The target is calmodulin: MADQLTEEQIAEFKEAFSLFDKDGDGTITTKELGTVMRSLGQNPTEAELADMINEVDADGNGTIDFPEFLTMMARKMKDTDSEEEILEAFKVFDKDGNGFISAAELRHIMTNLGEKLTDEEVDEMIREADIDGDGQINYEEFVKMMMSK

The starting minibinder is: PRRGRRRAQRYWRLLPRSLREAMKPFRQIHNALRFLLFLFARRGNDKMEKRIEELIEETEKQMKETIKRVFLDDN

Structure prediction before any mutation:
Amino acid sequence: MADQLTEEQIAEFKEAFSLFDKDGDGTITTKELGTVMRSLGQNPTEAELADMINEVDADGNGTIDFPEFLTMMARKMKDTDSEEEILEAFKVFDKDGNGFISAAELRHIMTNLGEKLTDEEVDEMIREADIDGDGQINYEEFVKMMMSK
Amino acid sequence: PRRGRRRAQRYWRLLPRSLREAMKPFRQIHNALRFLLFLFARRGNDKMEKRIEELIEETEKQMKETIKRVFLDDN
């Protein structure tokens, strides 16, 4: 399970772990967990915090280390975070909700990223992605291009 | 070889990189919230589970608004 995580995914989970592990000692205590929960506007009891840690604490030492954190996060990954973000981007880019991104929209997006494309360049992007040749980019085509190495 | 293909592939690499950079400020808290959701779900604490789900939804709404601002707004 953990062998299937990329270095980038592991680094992102380490960033999340560091939100809890403020001392950088490699563990999350009930105190650190409670501090983060309160910063999020929640107020768990100490008993609730201890119970949560005890459920995942294989060593029984009352803390969660990064390998345990990583193992738990990996268990819940059915889709990568990048696939979820790509889906949200597609929904935003598809203004009409018709399942396609137009050439005009693609040009607009690229311009906002600092790339003012000529008509030929936009057409080239579309041709690279457009399997069915209709001049538009559907979700499958978009995902394929966004995830291609 | 087609020169336009190389140029198109370069632009297609920029887009996902830019999306990742736009989402980066949210990744730490989003992953922390997902960790918390996992912990509460294992204990069956429905009250806290629901609250964390609401925070996740708020974060995801902000992520969507950021995508719109970065990629679609004319600023």

All structures and binding effects here come from computation, not measurement.

Q: Is there any predicted binding benefit from mutating the binder's Tyr11 to Phe, Leu19 to Phe, Leu36 to Lys and Phe38 to Trp?

A: None. The set is a large predicted liability, and the variant cannot be placed reliably. Phe11 lacks the hydroxyl that bonded to target Glu121, and Lys36 puts charge where leucine met target Phe20 and Met37. Either could contribute. The start remains the working design.

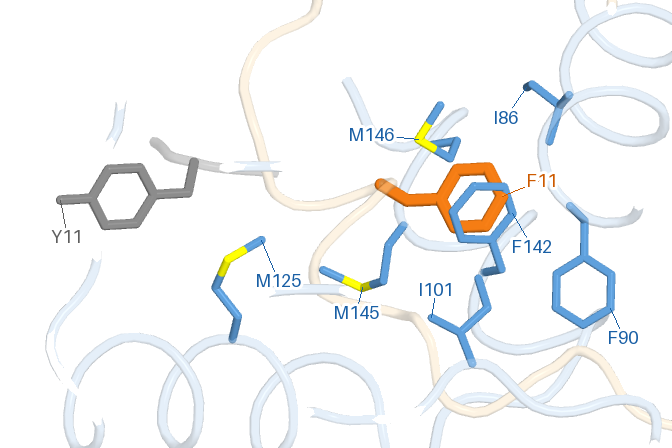
Tyr11 to Phe, overlaid on the starting pose (old side chain gray, new orange), with target residues including Met125, Phe142 and Met146 in blue. These views use one predicted model apiece and draw its polar contacts as dashes; only those that persist from model to model count as bonds in the text.

Q: Does predicted binding rise after Gln28 to Ile and Met63 to Arg?

A: Yes, it rises. Ile28 gives up a hydrogen bond to target Glu15's backbone and rests against target Glu12, Glu15 and Ala16. Met63 only grazed the target, whereas Arg63 forms salt bridges with its Glu84 and Glu88. Either mutation may be responsible, and both enter the working design.

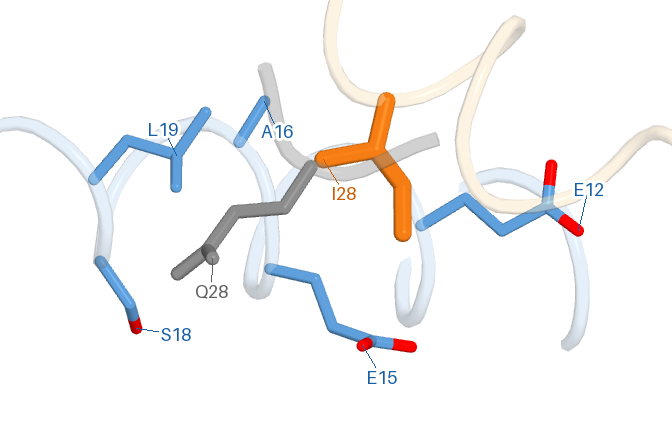
Gln28 to Ile beside target Glu12, Glu15, Ala16 and Leu19.

Q: Are Tyr11 to Asn, Leu36 to Pro, Arg42 to Asn and Met48 to Phe predicted to help, hurt or be neutral?

A: They hurt greatly, leaving no trustworthy model of the complex. Asparagine is probably too small to replace Tyr11 against target Met110, Leu117 and Met125. Proline may disrupt the first helix, and Asn42 lacks the charge that paired with target Glu55. None is kept.

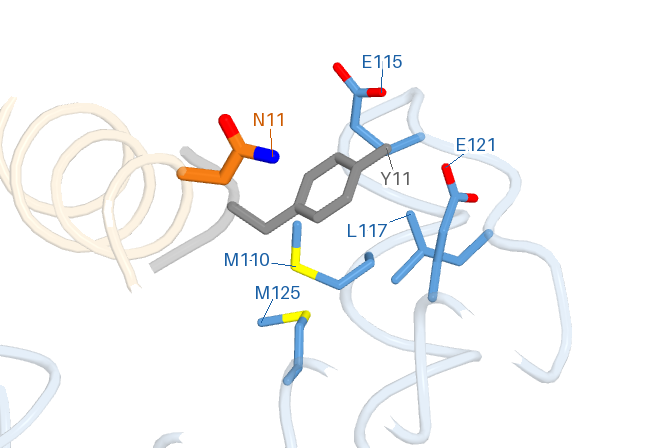
Tyr11 to Asn, overlaid on the earlier pose, near target Met110, Leu117, Glu121 and Met125.

Q: Any expected benefit from Lys68 to Arg?

A: No benefit, no harm. Lysine lies against target Val92, while arginine keeps the charge and only brushes it. Lys68 stays.

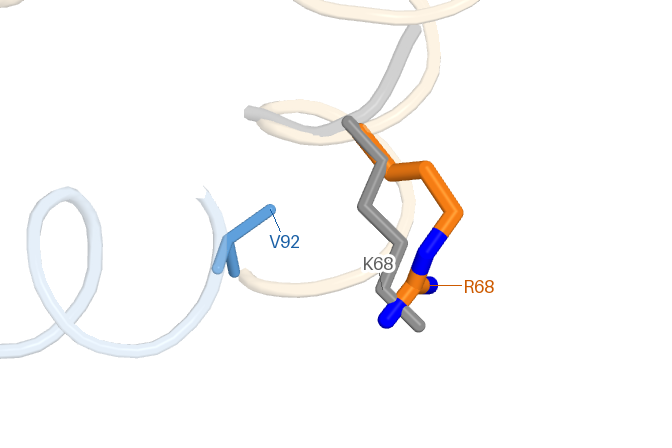
Lys68 to Arg next to target Val92.

Q: Does modelled binding rise after Lys24 to Arg, Arg43 to Val, Glu60 to Lys and Lys64 to Arg?

A: Yes, it rises. Arg24 keeps the salt bridge to target Glu15 and adds one to Glu12. Val43 loses the bridge to target Asp51 but still touches that residue and Met52. Arg64 stays against target Val92. Lys60 finds no stable partner here, though removing a negative charge near target Glu88 may help. All join the working design, their separate effects unknown.

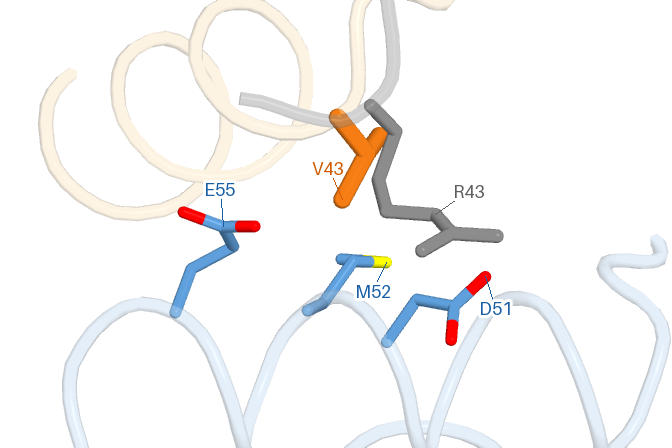
Arg43 to Val near target Asp51, Met52 and Glu55.

Q: How do Ala8 to Gly and Leu14 to Phe rate in the predictions?

A: They hurt. The binder shifts: Gly8 loses alanine's contact with target Glu124 and Met125, Phe14 moves from target Glu115 to Leu117 and Met125, and binder Arg7 loses its bridge to target Glu121. Glycine may loosen the helix, or the ring may displace it. Both are dropped.

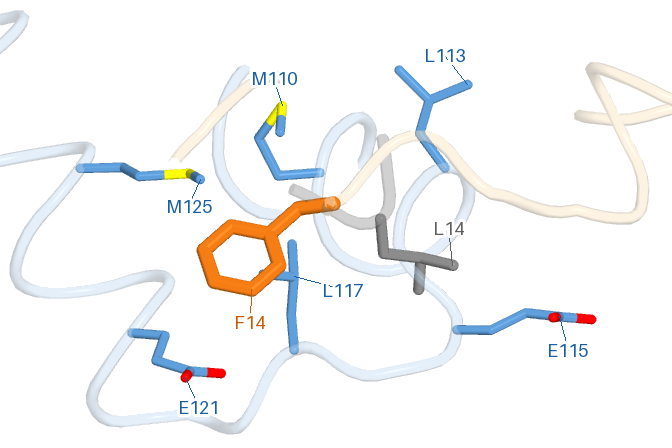
Leu14 to Phe among target Glu115, Leu117 and Met125.

Q: Is any benefit predicted from Phe71 to Met?

A: Neither benefit nor harm. Methionine keeps target Phe93 and Leu113, trading Ile109 and a backbone hydrogen bond to Asn112 for Ala89 and Val92. This greasy patch seems to accept either large nonpolar side chain. Phe71 stays.

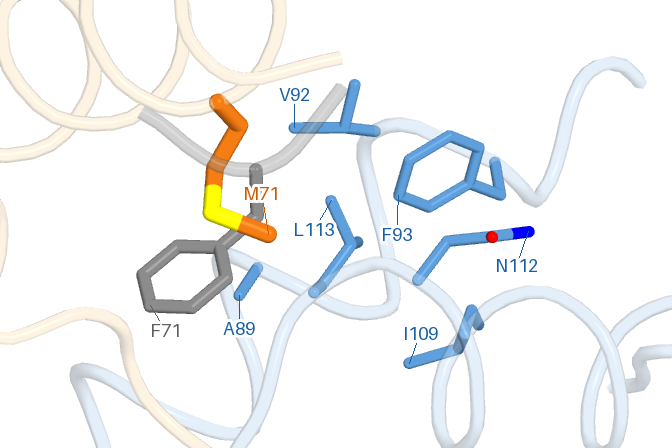
Phe71 to Met among target Val92, Phe93, Ile109 and Leu113.

Q: Does computed binding rise after Leu15 to Asn?

A: No, it falls. Leucine rests on target Phe90, whereas asparagine sits against target Met110. A polar amide probably gives up water here without gaining hydrogen bonds in return. Leu15 is retained.

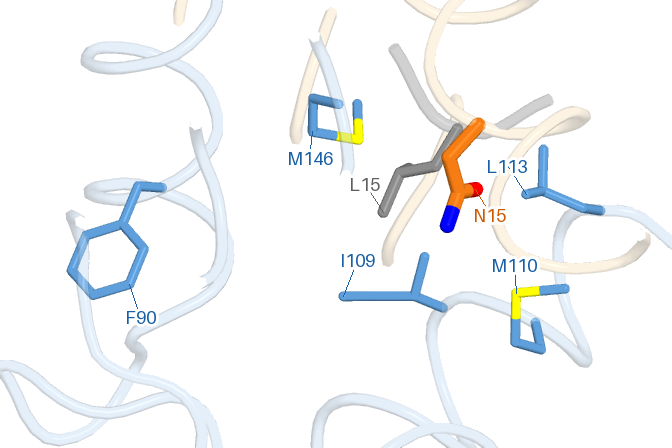
Leu15 to Asn near target Phe90, Met110 and Met146.

Q: Is Phe40 to Leu expected to help, hurt or be neutral?

A: It helps. Both side chains meet target Met37 and Met52, so these contacts alone don't explain the gain. The smaller leucine may let neighbours settle, since binder Met48 now reaches target Pro44 and binder Arg51 reaches target Gln42. Leu40 enters the working design.

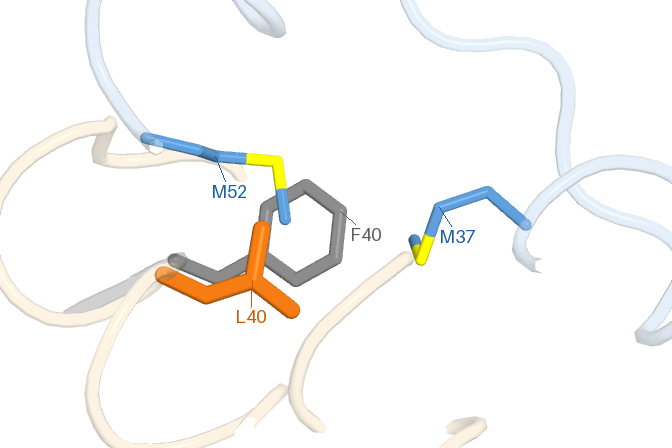
Phe40 to Leu against target Met37 and Met52.

Q: Any modelled benefit from Arg20 to Asp and Asn45 to Leu?

A: No benefit, no harm. Arg20 only skims target Glu8 and Glu85 in this model, perhaps why aspartate, with no lasting contact, is tolerated. In the binder's loop, Leu45 replaces a hydrogen bond to target Glu48 with simple contact. Neither is kept.

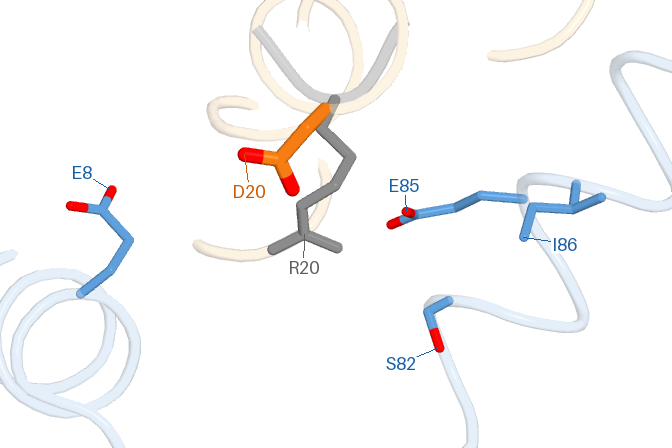
Arg20 to Asp near target Glu8, Ser82, Glu85 and Ile86.

Q: Does predicted binding rise after Arg27 to His, Ile28 to Thr and Met48 to Leu?

A: No, it falls sharply. Arg27 forms salt bridges with target Glu8, Glu12 and Glu85, while mostly neutral histidine offers only hydrogen bonds to Glu12 and Glu85. Thr28 hydrogen-bonds to target Glu15 but leaves Ala16, and Leu48 keeps methionine's partners. Lost charge pairing is a likely cause, though not isolated. The working design stands.

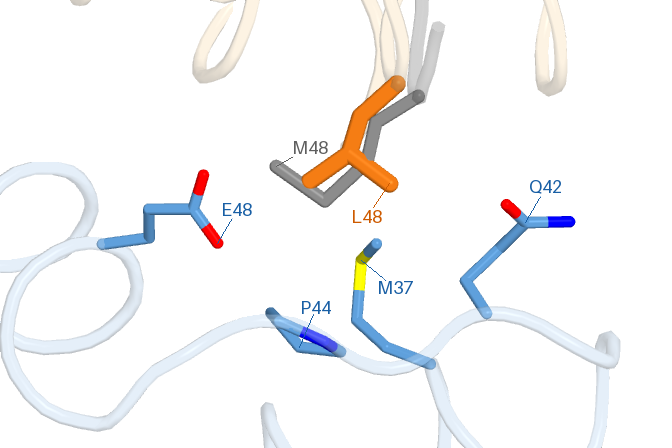
Met48 to Leu beside target Met37, Gln42 and Pro44.

Q: Do Arg2 to Ile, Pro16 to Leu and Met23 to Thr help, hurt or leave computed binding alone?

A: They help. Thr23 stays against target Glu85 and adds a hydrogen bond to it. Leu16 touches target Met146 as proline did, and may steady the first helix. Position 2 makes no lasting contact either way. The credit can't be divided, and all join the working design.

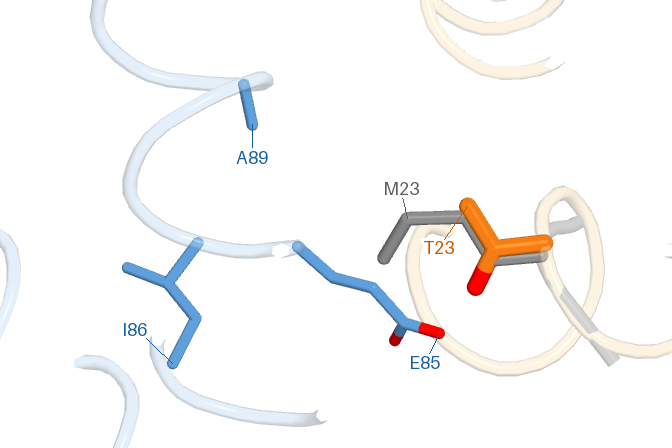
Met23 to Thr near target Glu85, Ile86 and Ala89.

Q: Any predicted benefit from Gly4 to Pro, Leu72 to Ile and Asp74 to Pro?

A: Neither benefit nor harm. Pro4 leans more firmly on target Glu124, and Ile72 keeps target Val92 and Ile109 while adding Phe93. Pro74 touches target Asn112 but loses aspartate's hydrogen bond to His108. Gains and losses may cancel, and none is kept.

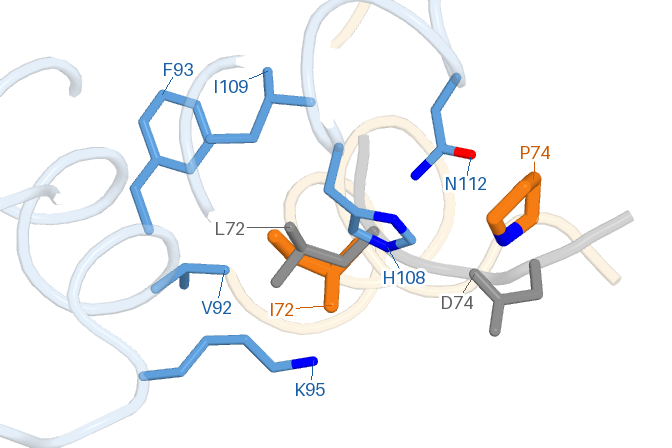
Leu72 to Ile and Asp74 to Pro near target Val92, His108, Ile109 and Asn112.

Q: Does expected binding rise after Ile56 to Met, Lys68 to Arg and Leu72 to Ile?

A: No, it stays flat. Position 56 remains uninvolved, Arg68 still meets target Val92, and Ile72 trades that valine for target Phe93. These conservative swaps preserve the chemistry, and the working design is unchanged.

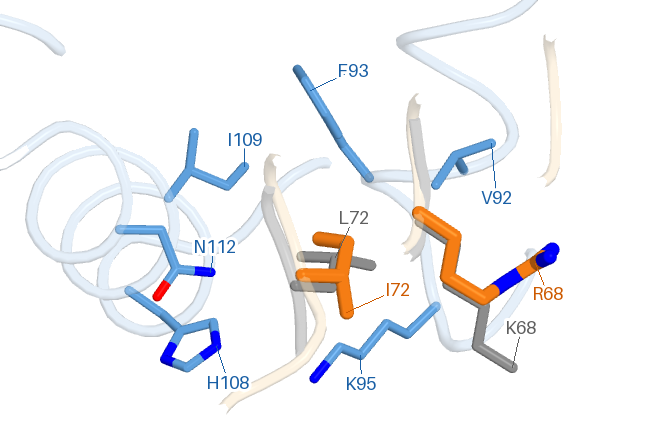
Leu72 to Ile and Lys68 to Arg near target Val92, Phe93, Lys95 and Ile109.

Q: How do the predictions rate Leu14 to Phe, Asn31 to Asp and Leu39 to Gln?

A: Neutral. Phe14 adds target Met110 and Leu113, possibly offsetting costs elsewhere. Asp31 keeps target Phe13 but sits near the like charge of Asp81. Gln39 loses target Leu33, Val56 and Ile64, while hydrogen-bonding to Met52's backbone. Phe14's presence here casts suspicion on Gly8 for the earlier loss, without proving it. None is adopted.

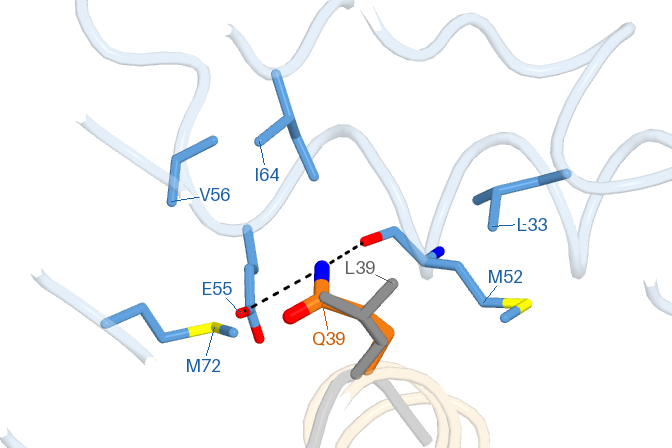
Leu39 to Gln among target Leu33, Met52, Val56 and Met72.

Q: Any computed benefit from Arg7 to Lys, Arg20 to Tyr, Phe35 to Tyr and Phe71 to Val?

A: None. Together they are a predicted liability. Lys7 loses the bridge to target Glu124, and Tyr20 loses those Arg20 now makes to target Glu8 and Glu85, although aspartate was tolerated there earlier. Tyr35 brings a hydroxyl into the nonpolar pocket around target Phe20 and Phe69, and the smaller Val71 no longer reaches target Leu113. Blame can't be assigned, and all are discarded.

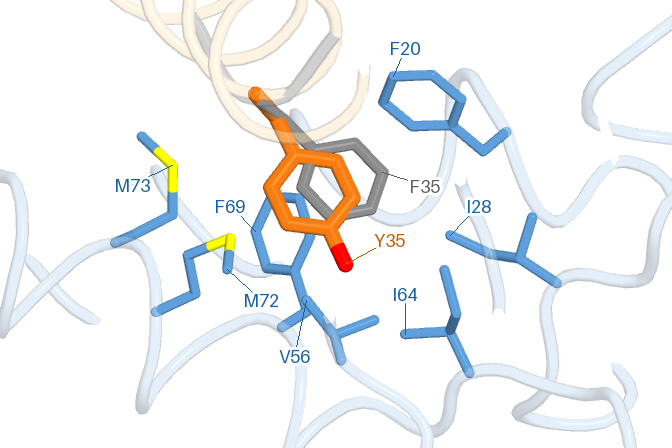
Phe35 to Tyr among target Phe20, Ile64, Phe69 and Met72.

The best design overall is the variant that added Ile2, Leu16 and Thr23, predicted to bind far better than the start: PIRGRRRAQRYWRLLLRSLREATRPFRIIHNALRFLLFLLARVGNDKMEKRIEELIEETKKQRRETIKRVFLDDN

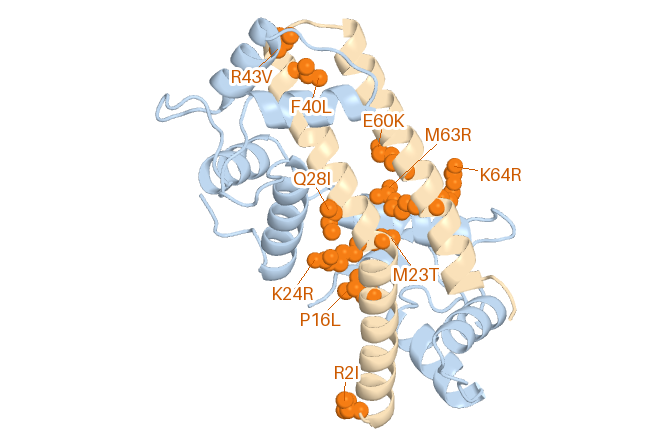
The final complex, with calmodulin pale blue, the binder pale orange and side chains that differ from the start as orange spheres.

Q: What does calmodulin want from a binder?

A: The predictions favor nonpolar anchors in both its lobes. Binder Tyr11, Trp12 (never varied), Leu15 and Leu19 occupy the C-terminal lobe around target Met125 and Met146, with phenylalanine or methionine at binder position 71 against target Phe93. Binder Phe35, Leu36, Phe38 and Leu39 engage the N-terminal lobe, where leucine beats phenylalanine at position 40.

Around these anchors, the predictions favor arginines facing target glutamates, as at binder positions 7, 24, 27 and 63, along with Ile28 and a hydrogen-bonding Thr23, though these were only assessed in groups. They argue against asparagine at position 15 and, less directly, against charge or proline at 36, glycine at 8, and replacing Tyr11 or Arg27.